Researcher: The target is bacterial thiamine-phosphate synthase: MNKDLLKLYLVTDRYLCGKLGPIDTVKQAVMGGVTCVQLRDKDCTTNELIRYGKHIKEFLDQNNIPLIVNDNLEAAIQIGASGIHVGQSDMKVSDIRATIGSSMIVGLSCENLEQAKLVDNRDVDYVGISPLFTTPTKHDHSIPIGMQGLSDMIQLLDLPCVAIGGIKVEHCREIFSRGASGVAVISAICGQPSPEMAARRFRNEIKSFEKDPND

The starting minibinder is: MARRRFPPLTPDELLAYALFSAIRRSDNPKLQKLADEDDYLDQYVEFLQGKDPKKIFEKVLSLVKKVLSEEELQEFLEEYARLLEEFEREQ

Predicted starting complex, target first:
Amino acid sequence: MNKDLLKLYLVTDRYLCGKLGPIDTVKQAVMGGVTCVQLRDKDCTTNELIRYGKHIKEFLDQNNIPLIVNDNLEAAIQIGASGIHVGQSDMKVSDIRATIGSSMIVGLSCENLEQAKLVDNRDVDYVGISPLFTTPTKHDHSIPIGMQGLSDMIQLLDLPCVAIGGIKVEHCREIFSRGASGVAVISAICGQPSPEMAARRFRNEIKSFEKDPND
Amino acid sequence: MARRRFPPLTPDELLAYALFSAIRRSDNPKLQKLADEDDYLDQYVEFLQGKDPKKIFEKVLSLVKKVLSEEELQEFLEEYARLLEEFEREQ
């Protein structure tokens, strides 16, 4: 897959988008330089997610931004999403790949080295390394991986990796210097007074690293 | 377990949100069918776009009234009231 799509990866959360709501948050974040959007909404029915996702996809296609759907493979297919992202307790990636072949991107969350060791590159196109740090937006209280854990998992995996969990703008340089292909954020963009400016601060930091990785 | 399930909403937004939630949670087959129809789903997307929540509430409630008998509507409105009170406590 083109790993440049993963550089600044927005994960939506309807509860954190505030009065702006999730659709306008996505629009502003894309204007700020988000490169990938995951549609994540655990409270939708499948048909609600499909209608909502088709609306989002129409906008994202105009801007050449891939849409990734969380969890719901039926919704991902009916929306015509660019991909699907799942966690360890969701549908198995081997079953997903058997259903869709190479037609969509498949992302998998990994929380530790044991999970990373089980990743099959035939089934998975990228890994979300989660959670990097503690964050108020996470309620499962997983043990944070940290920067050394990030490095260890990236070295083990022969796939693009996206770091997620508690990431702020000042973390980006180190995350990319350790070999990550991208950063994924929720509350650092969702619910901010200007999601566009929040996304731009991330994008500018990533561009600064790309210009001078040894700085 | 009484964790916040949605962002802080205005009173009108909360009324509409609770109405969608009550329809989604209903065991009534007429409401289950309504929840899959284009008119309902379009109102859901408008709500996510931040459109006028009063107009959305009125439109969705009118859709409910078209499919339910008077007795079914009373039962639904009682459930809606209980759910709305729950969401108000969680704000």

Modeller: All structures and outcomes discussed here come from computational prediction, and real binding may differ.

Researcher: The first round makes two mutations in the binder, R to N at position 5 and L to V at position 41. What happens?

Modeller: The variant ranks far worse. In the starting design, loop residue R5 lies against target Y15 and forms a salt bridge with target D43, while L41, in the third helix, rests on target N47, E48 and R51. The variant cannot be placed reliably on the target, and this round alone cannot divide the blame.

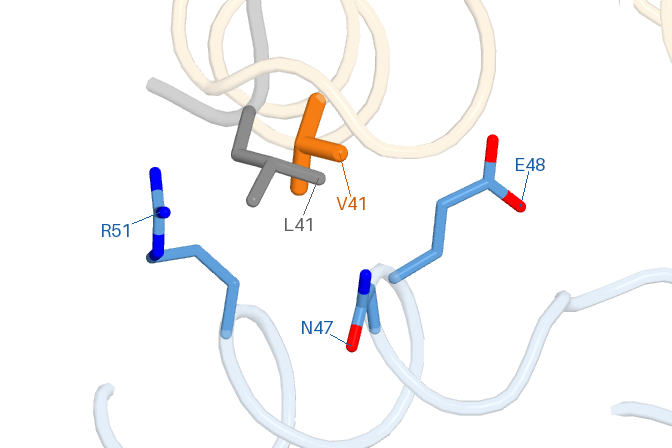
L to V at position 41 beside target N47, E48 and R51, with the old side chain gray, the new one orange and target residues blue. Here and below, any dashes link polar atoms that lie close in one sampled model; the text follows the consensus of the predictions, so the two can differ.

Researcher: What about Y to R at position 40, in the third helix?

Modeller: That is a large predicted loss. Binder Y40 makes a hydrogen bond to target E48. Arginine might seem a natural partner for a glutamate, but no dependable arrangement of the complex emerges. Perhaps the site needs the ring's shape, or disfavors another positive charge near target R51.

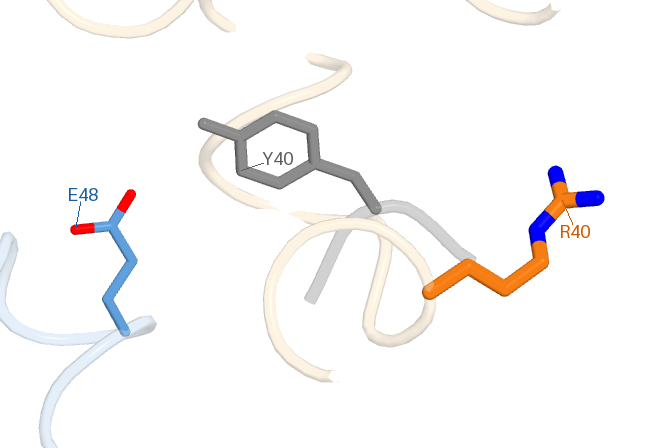
Y to R at position 40 near target E48, with the variant laid onto the earlier design's pose.

Researcher: And E to Q at position 13, in the first helix?

Modeller: It ranks far better and becomes the parent, the design that further mutations build on. Binder E13 has no stable contact, whereas Q13 lies against target K19 and hydrogen bonds to its backbone. An amide can donate a hydrogen bond where a charged carboxylate cannot, which may explain the gain. The binder's neighboring loop also engages: P7 meets target G191, L9 meets target G18 and T10 meets target K19, although R5 stops resting on target Y15.

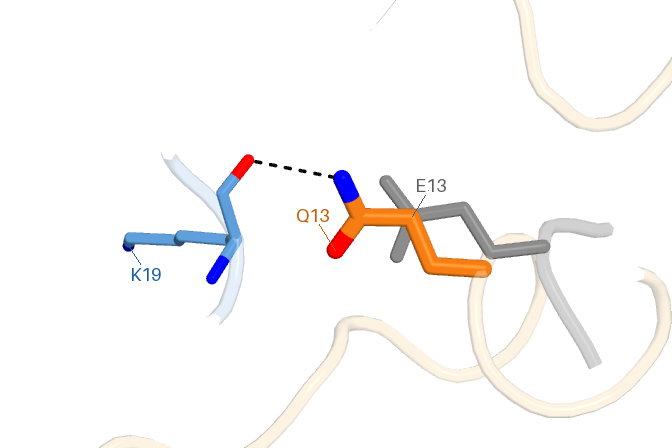
E to Q at position 13, shown with target K19.

Researcher: With Q13 in place, how does L to N at position 9 fare?

Modeller: It is inferior by the score. This loop residue moves from target G18 to K19, and the binder shifts. Its P7 trades target G191 for Y15, its T10 leaves target K19, and its Q13 loses the backbone hydrogen bond. The nonpolar leucine seems to hold the loop where those contacts can form together.

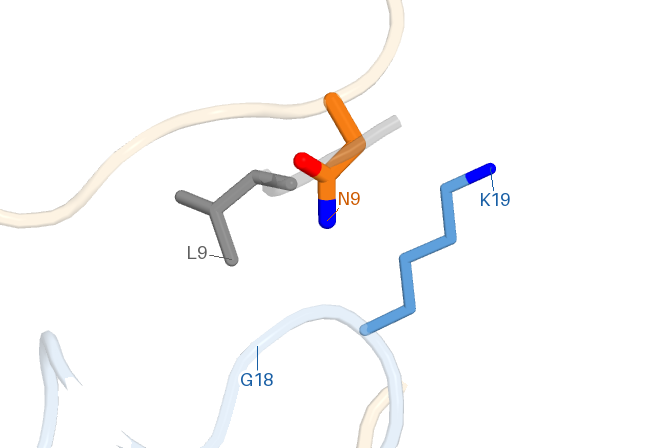
L to N at position 9, shown with target G18 and K19.

Researcher: What does L to V at position 41 do by itself?

Modeller: It ranks far below the parent. V41 still touches target N47, E48 and R51, and binder F6 gains target Q192, but the backbone hydrogen bond between binder L48 and target I23 disappears. Valine branches right beside the backbone and suits helices less well than leucine, so it may alter how the third helix sits.

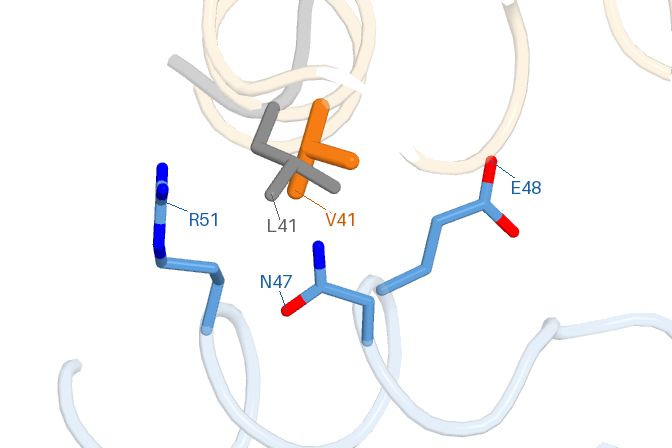
L to V at position 41, shown with target N47, E48 and R51.

Researcher: Suppose Y to S at position 44 comes with E to D at position 90.

Modeller: The pair is predicted to be very harmful. Binder Y44, in the third helix, covers target C44 and E48 and hydrogen bonds to target R14 and D41. Serine offers only a hydrogen bond to target E48. Position 90, in the binder's fifth helix, has no lasting contact either way, so losing the ring is the likelier cause, though it is not isolated.

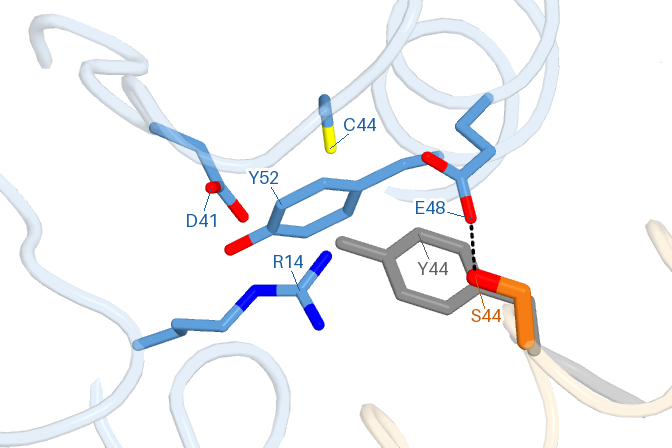
Y to S at position 44 among target R14, D41, C44, E48 and Y52.

Researcher: How about R to Y at position 24, in the first helix?

Modeller: That ranks worse. Tyrosine still lies along target D43, C44 and T45, but gives up arginine's salt bridge to target E48 and its hydrogen bond to the D43 backbone. Binder Y44 also loses its bond to target R14. Removing a positive charge near R14 and gaining a salt bridge from binder R25 to target D43 apparently do not compensate.

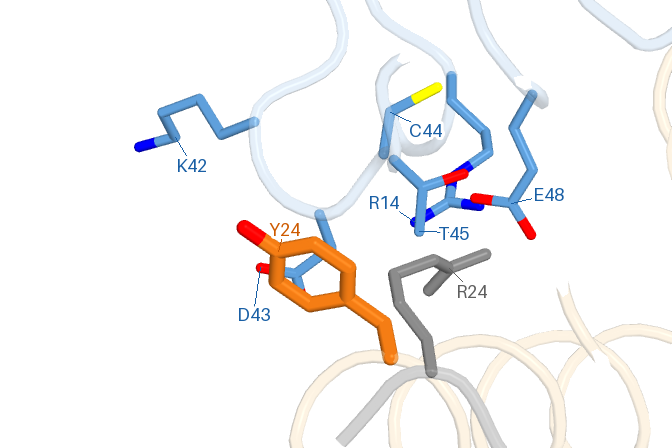
R to Y at position 24 among target R14, K42, D43, C44, T45 and E48.

Researcher: What comes of E to Q at position 90?

Modeller: It is predicted to be harmless, ranking about level with the parent, which is retained. Binder E90 has no regular partner, and Q90 only grazes target Y15. The charge seems to matter little this far out on the interface's edge.

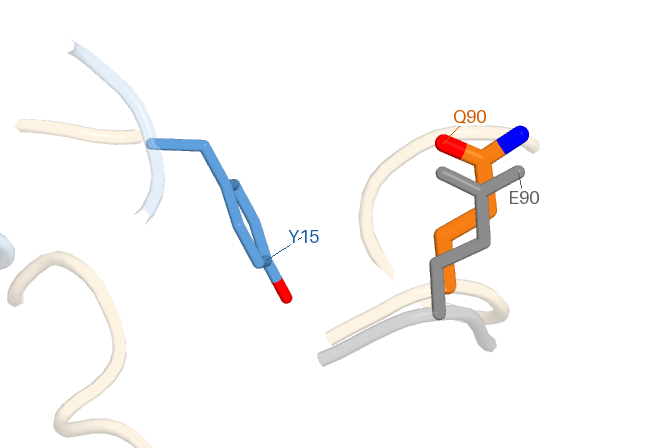
E to Q at position 90, shown with target Y15.

Researcher: And R to M at position 24?

Modeller: A predicted loss. Methionine keeps contact with target D43, C44 and T45, and binder S21 and R25 gain polar links to D43, while binder Y44 comes off target C44. Flexible methionine and rigid tyrosine both lack the bridge to target E48 and the bond to the D43 backbone, which suggests that arginine's charged tip is what counts.

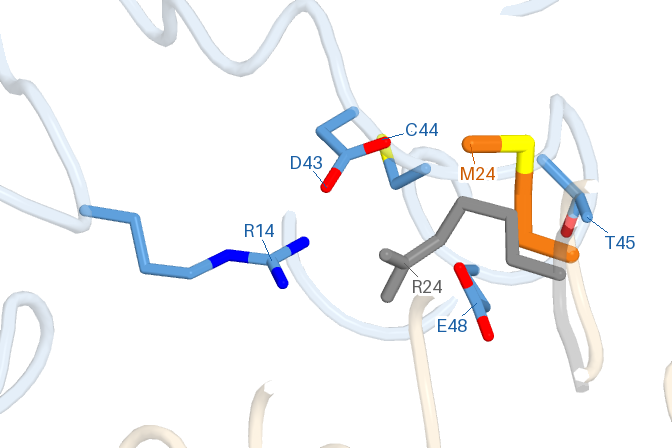
R to M at position 24 among target R14, D43, C44, T45 and E48.

Researcher: What is the result of L to F at position 48, in the third helix?

Modeller: It is far inferior by the score. Binder L48 nestles among target R14, P22, I23 and Y52, and its backbone bonds to that of I23. With phenylalanine, the binder's placement becomes uncertain. The ring may fit this largely nonpolar patch poorly, but there are no trustworthy new contacts to confirm that.

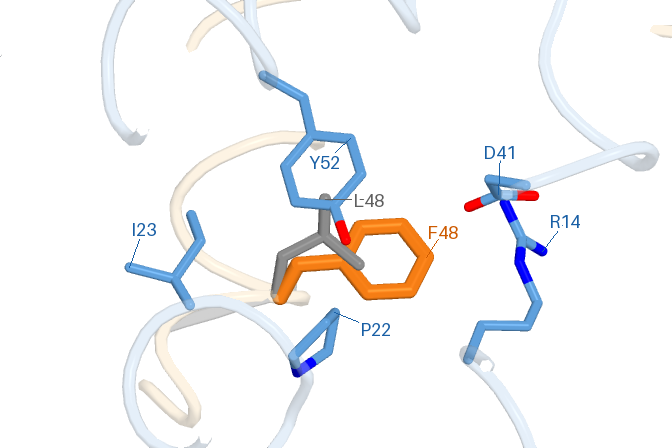
L to F at position 48 among target R14, P22, I23, D41 and Y52.

Researcher: Take D to A at position 42 together with L to V at position 48.

Modeller: Together they rank worse. Binder D42 forms a salt bridge with target R51, which alanine merely brushes. The shorter V48 keeps target P22, I23 and Y52 but no longer reaches R14, and binder Q49 loses target I23. New contacts elsewhere, including a hydrogen bond from binder Y17 to target D43, do not appear to offset this. Either mutation could be responsible.

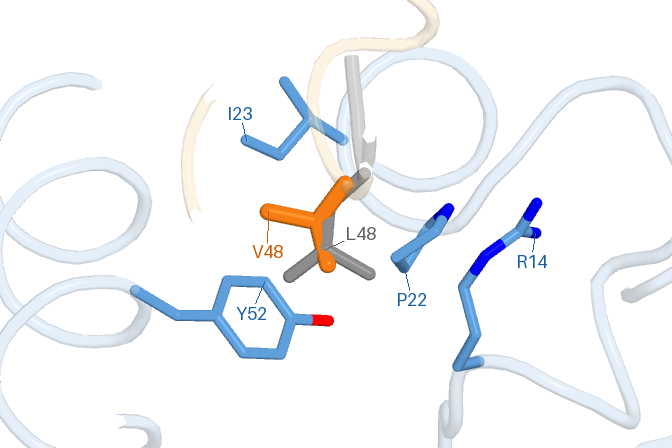
L to V at position 48 among target R14, P22, I23 and Y52.

Researcher: What about Q to R at position 91, at the binder's C terminus?

Modeller: It is predicted to be harmful. Q91 only skims target Y15, and R91 finds no stable partner. Elsewhere, binder P7 moves from target G191 to Y15, binder L9 leaves target G18, and binder R24 stops packing against target D43. The local contacts do not explain these wider changes.

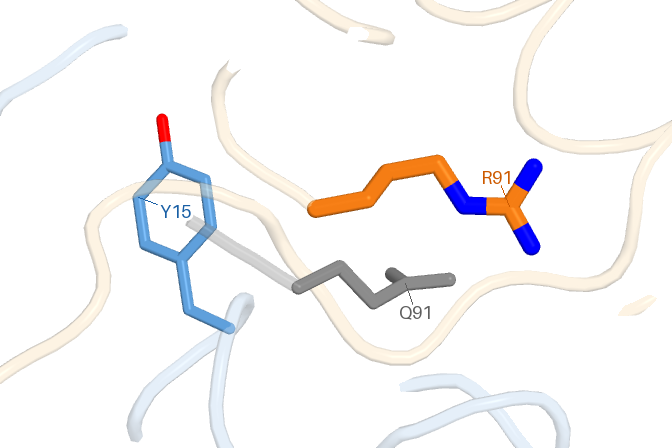
Q to R at position 91, shown with target Y15.

Researcher: How does Y to D at position 17, in the first helix, compare?

Modeller: It is superior by the score, so the parent now carries Q13 and D17. Binder Y17 leans on target R14 and Y15, and aspartate replaces that packing with a salt bridge to R14. Since binder R24 is also close to that arginine, a negative charge may ease their repulsion. The gain comes despite binder Y40 losing its hydrogen bond to target E48.

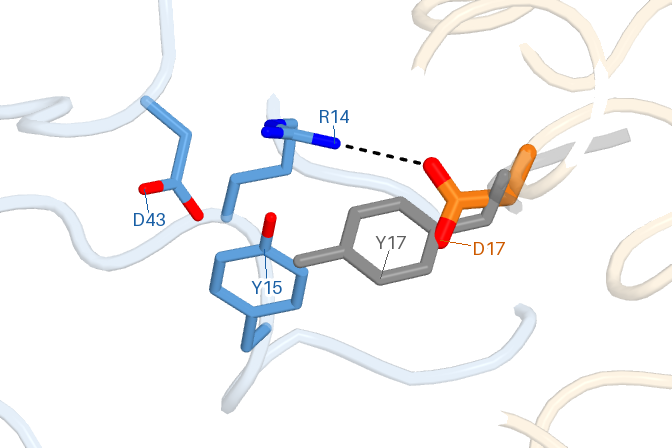
Y to D at position 17, shown with target R14, Y15 and D43.

Researcher: On that parent, what does L to I at position 41 do?

Modeller: It brings a large predicted loss. I41 keeps target N47 and R51 but loses E48, and binder R24 no longer packs against target D43. Isoleucine matches leucine in size but branches beside the backbone, as valine does. The two results suggest that this site depends on leucine's shape as well as its nonpolar character.

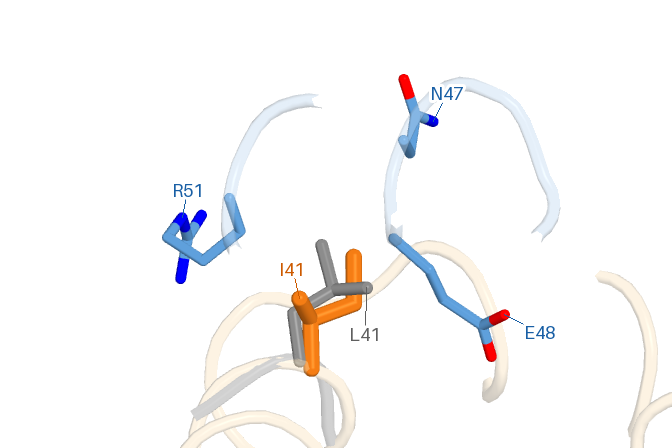
L to I at position 41, shown with target N47, E48 and R51.

Researcher: And F to W at position 6, in the opening loop?

Modeller: The ranking is essentially unchanged, and the parent keeps F6. Either ring lies against target Y15 and L16, and with tryptophan, binder P7 also meets target G18. There seems to be room for a larger aromatic group, with no evident benefit.

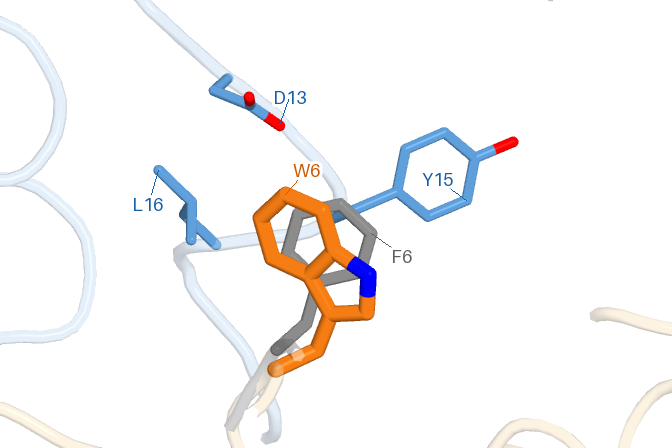
F to W at position 6, shown with target D13, Y15 and L16.

Researcher: What follows from R to K at position 5 plus Y to F at position 44?

Modeller: A predicted gain, and both mutations pass into the parent. Neither R5 nor K5 holds a steady target contact at this stage. Binder Y44 is by now packing against target C44 and E48 without its earlier hydrogen bonds, and F44 preserves that packing, while binder R24 loses its packing with target D43. Shedding an unpaired hydroxyl could lower the cost of burying the ring, but neither mutation can be credited alone.

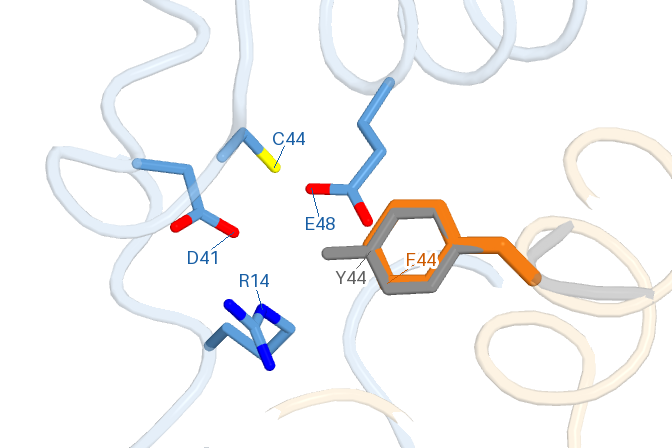
Y to F at position 44 among target R14, D41, C44 and E48.

Researcher: What about L to F at position 48 with Q to E at position 49?

Modeller: That ranks far worse, and neither is kept. Binder F48 still contacts target R14, P22, I23 and Y52, adding a backbone hydrogen bond to I23. Binder E49 retains glutamine's contacts with target I23 and H55, including the hydrogen bond to H55. These contacts do not account for the drop. Phenylalanine is suspect because it was harmful alone, though the new charge may contribute.

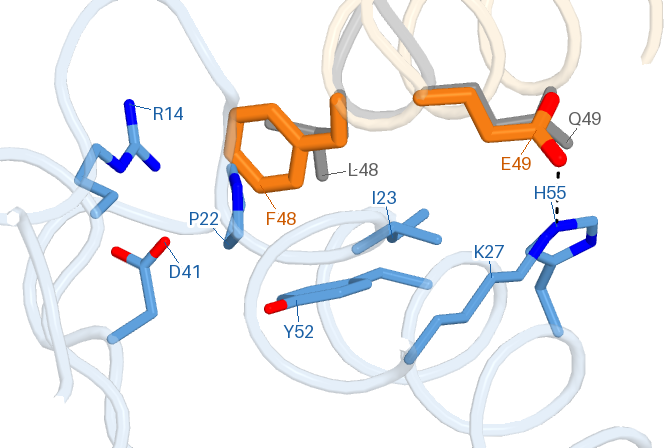
L to F at position 48 and Q to E at position 49 among target R14, P22, I23, K27, D41, Y52 and H55.

Researcher: Which design ranks best overall?

Modeller: The one carrying K5, Q13, D17 and F44. It ranks far better than the start, and its interface is predicted with confidence. Its sequence is: MARRKFPPLTPDQLLADALFSAIRRSDNPKLQKLADEDDYLDQFVEFLQGKDPKKIFEKVLSLVKKVLSEEELQEFLEEYARLLEEFEREQ

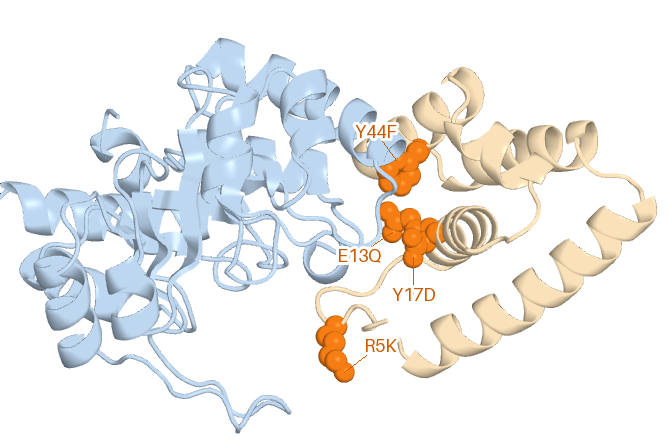
The whole final complex, with the target pale blue, the binder pale orange and side chains that differ from the start as orange spheres.

Researcher: So what does this target want from a binder?

Modeller: The predictions favor closely fitted nonpolar side chains on the binder's third helix: leucine at 41 against target N47, E48 and R51, an aromatic ring at 44 against target C44 and E48, and leucine at 48 against target R14, P22, I23 and Y52. Around them, binder D38 and D42 pair with target R51 and binder Q49 bonds to target H55, though their individual worth is not isolated.

On the first helix, they favor specific polar partners: glutamine at 13 for the backbone of target K19, aspartate at 17 for target R14, and arginine at 24 for target E48 and the D43 backbone. In the binder's loop, leucine is preferred at 9, and either phenylalanine or tryptophan serves at 6.

They disfavor valine or isoleucine at binder position 41, phenylalanine at 48, arginine at 40 or 91, asparagine at 9, tyrosine or methionine at 24, and probably a small polar residue at 44.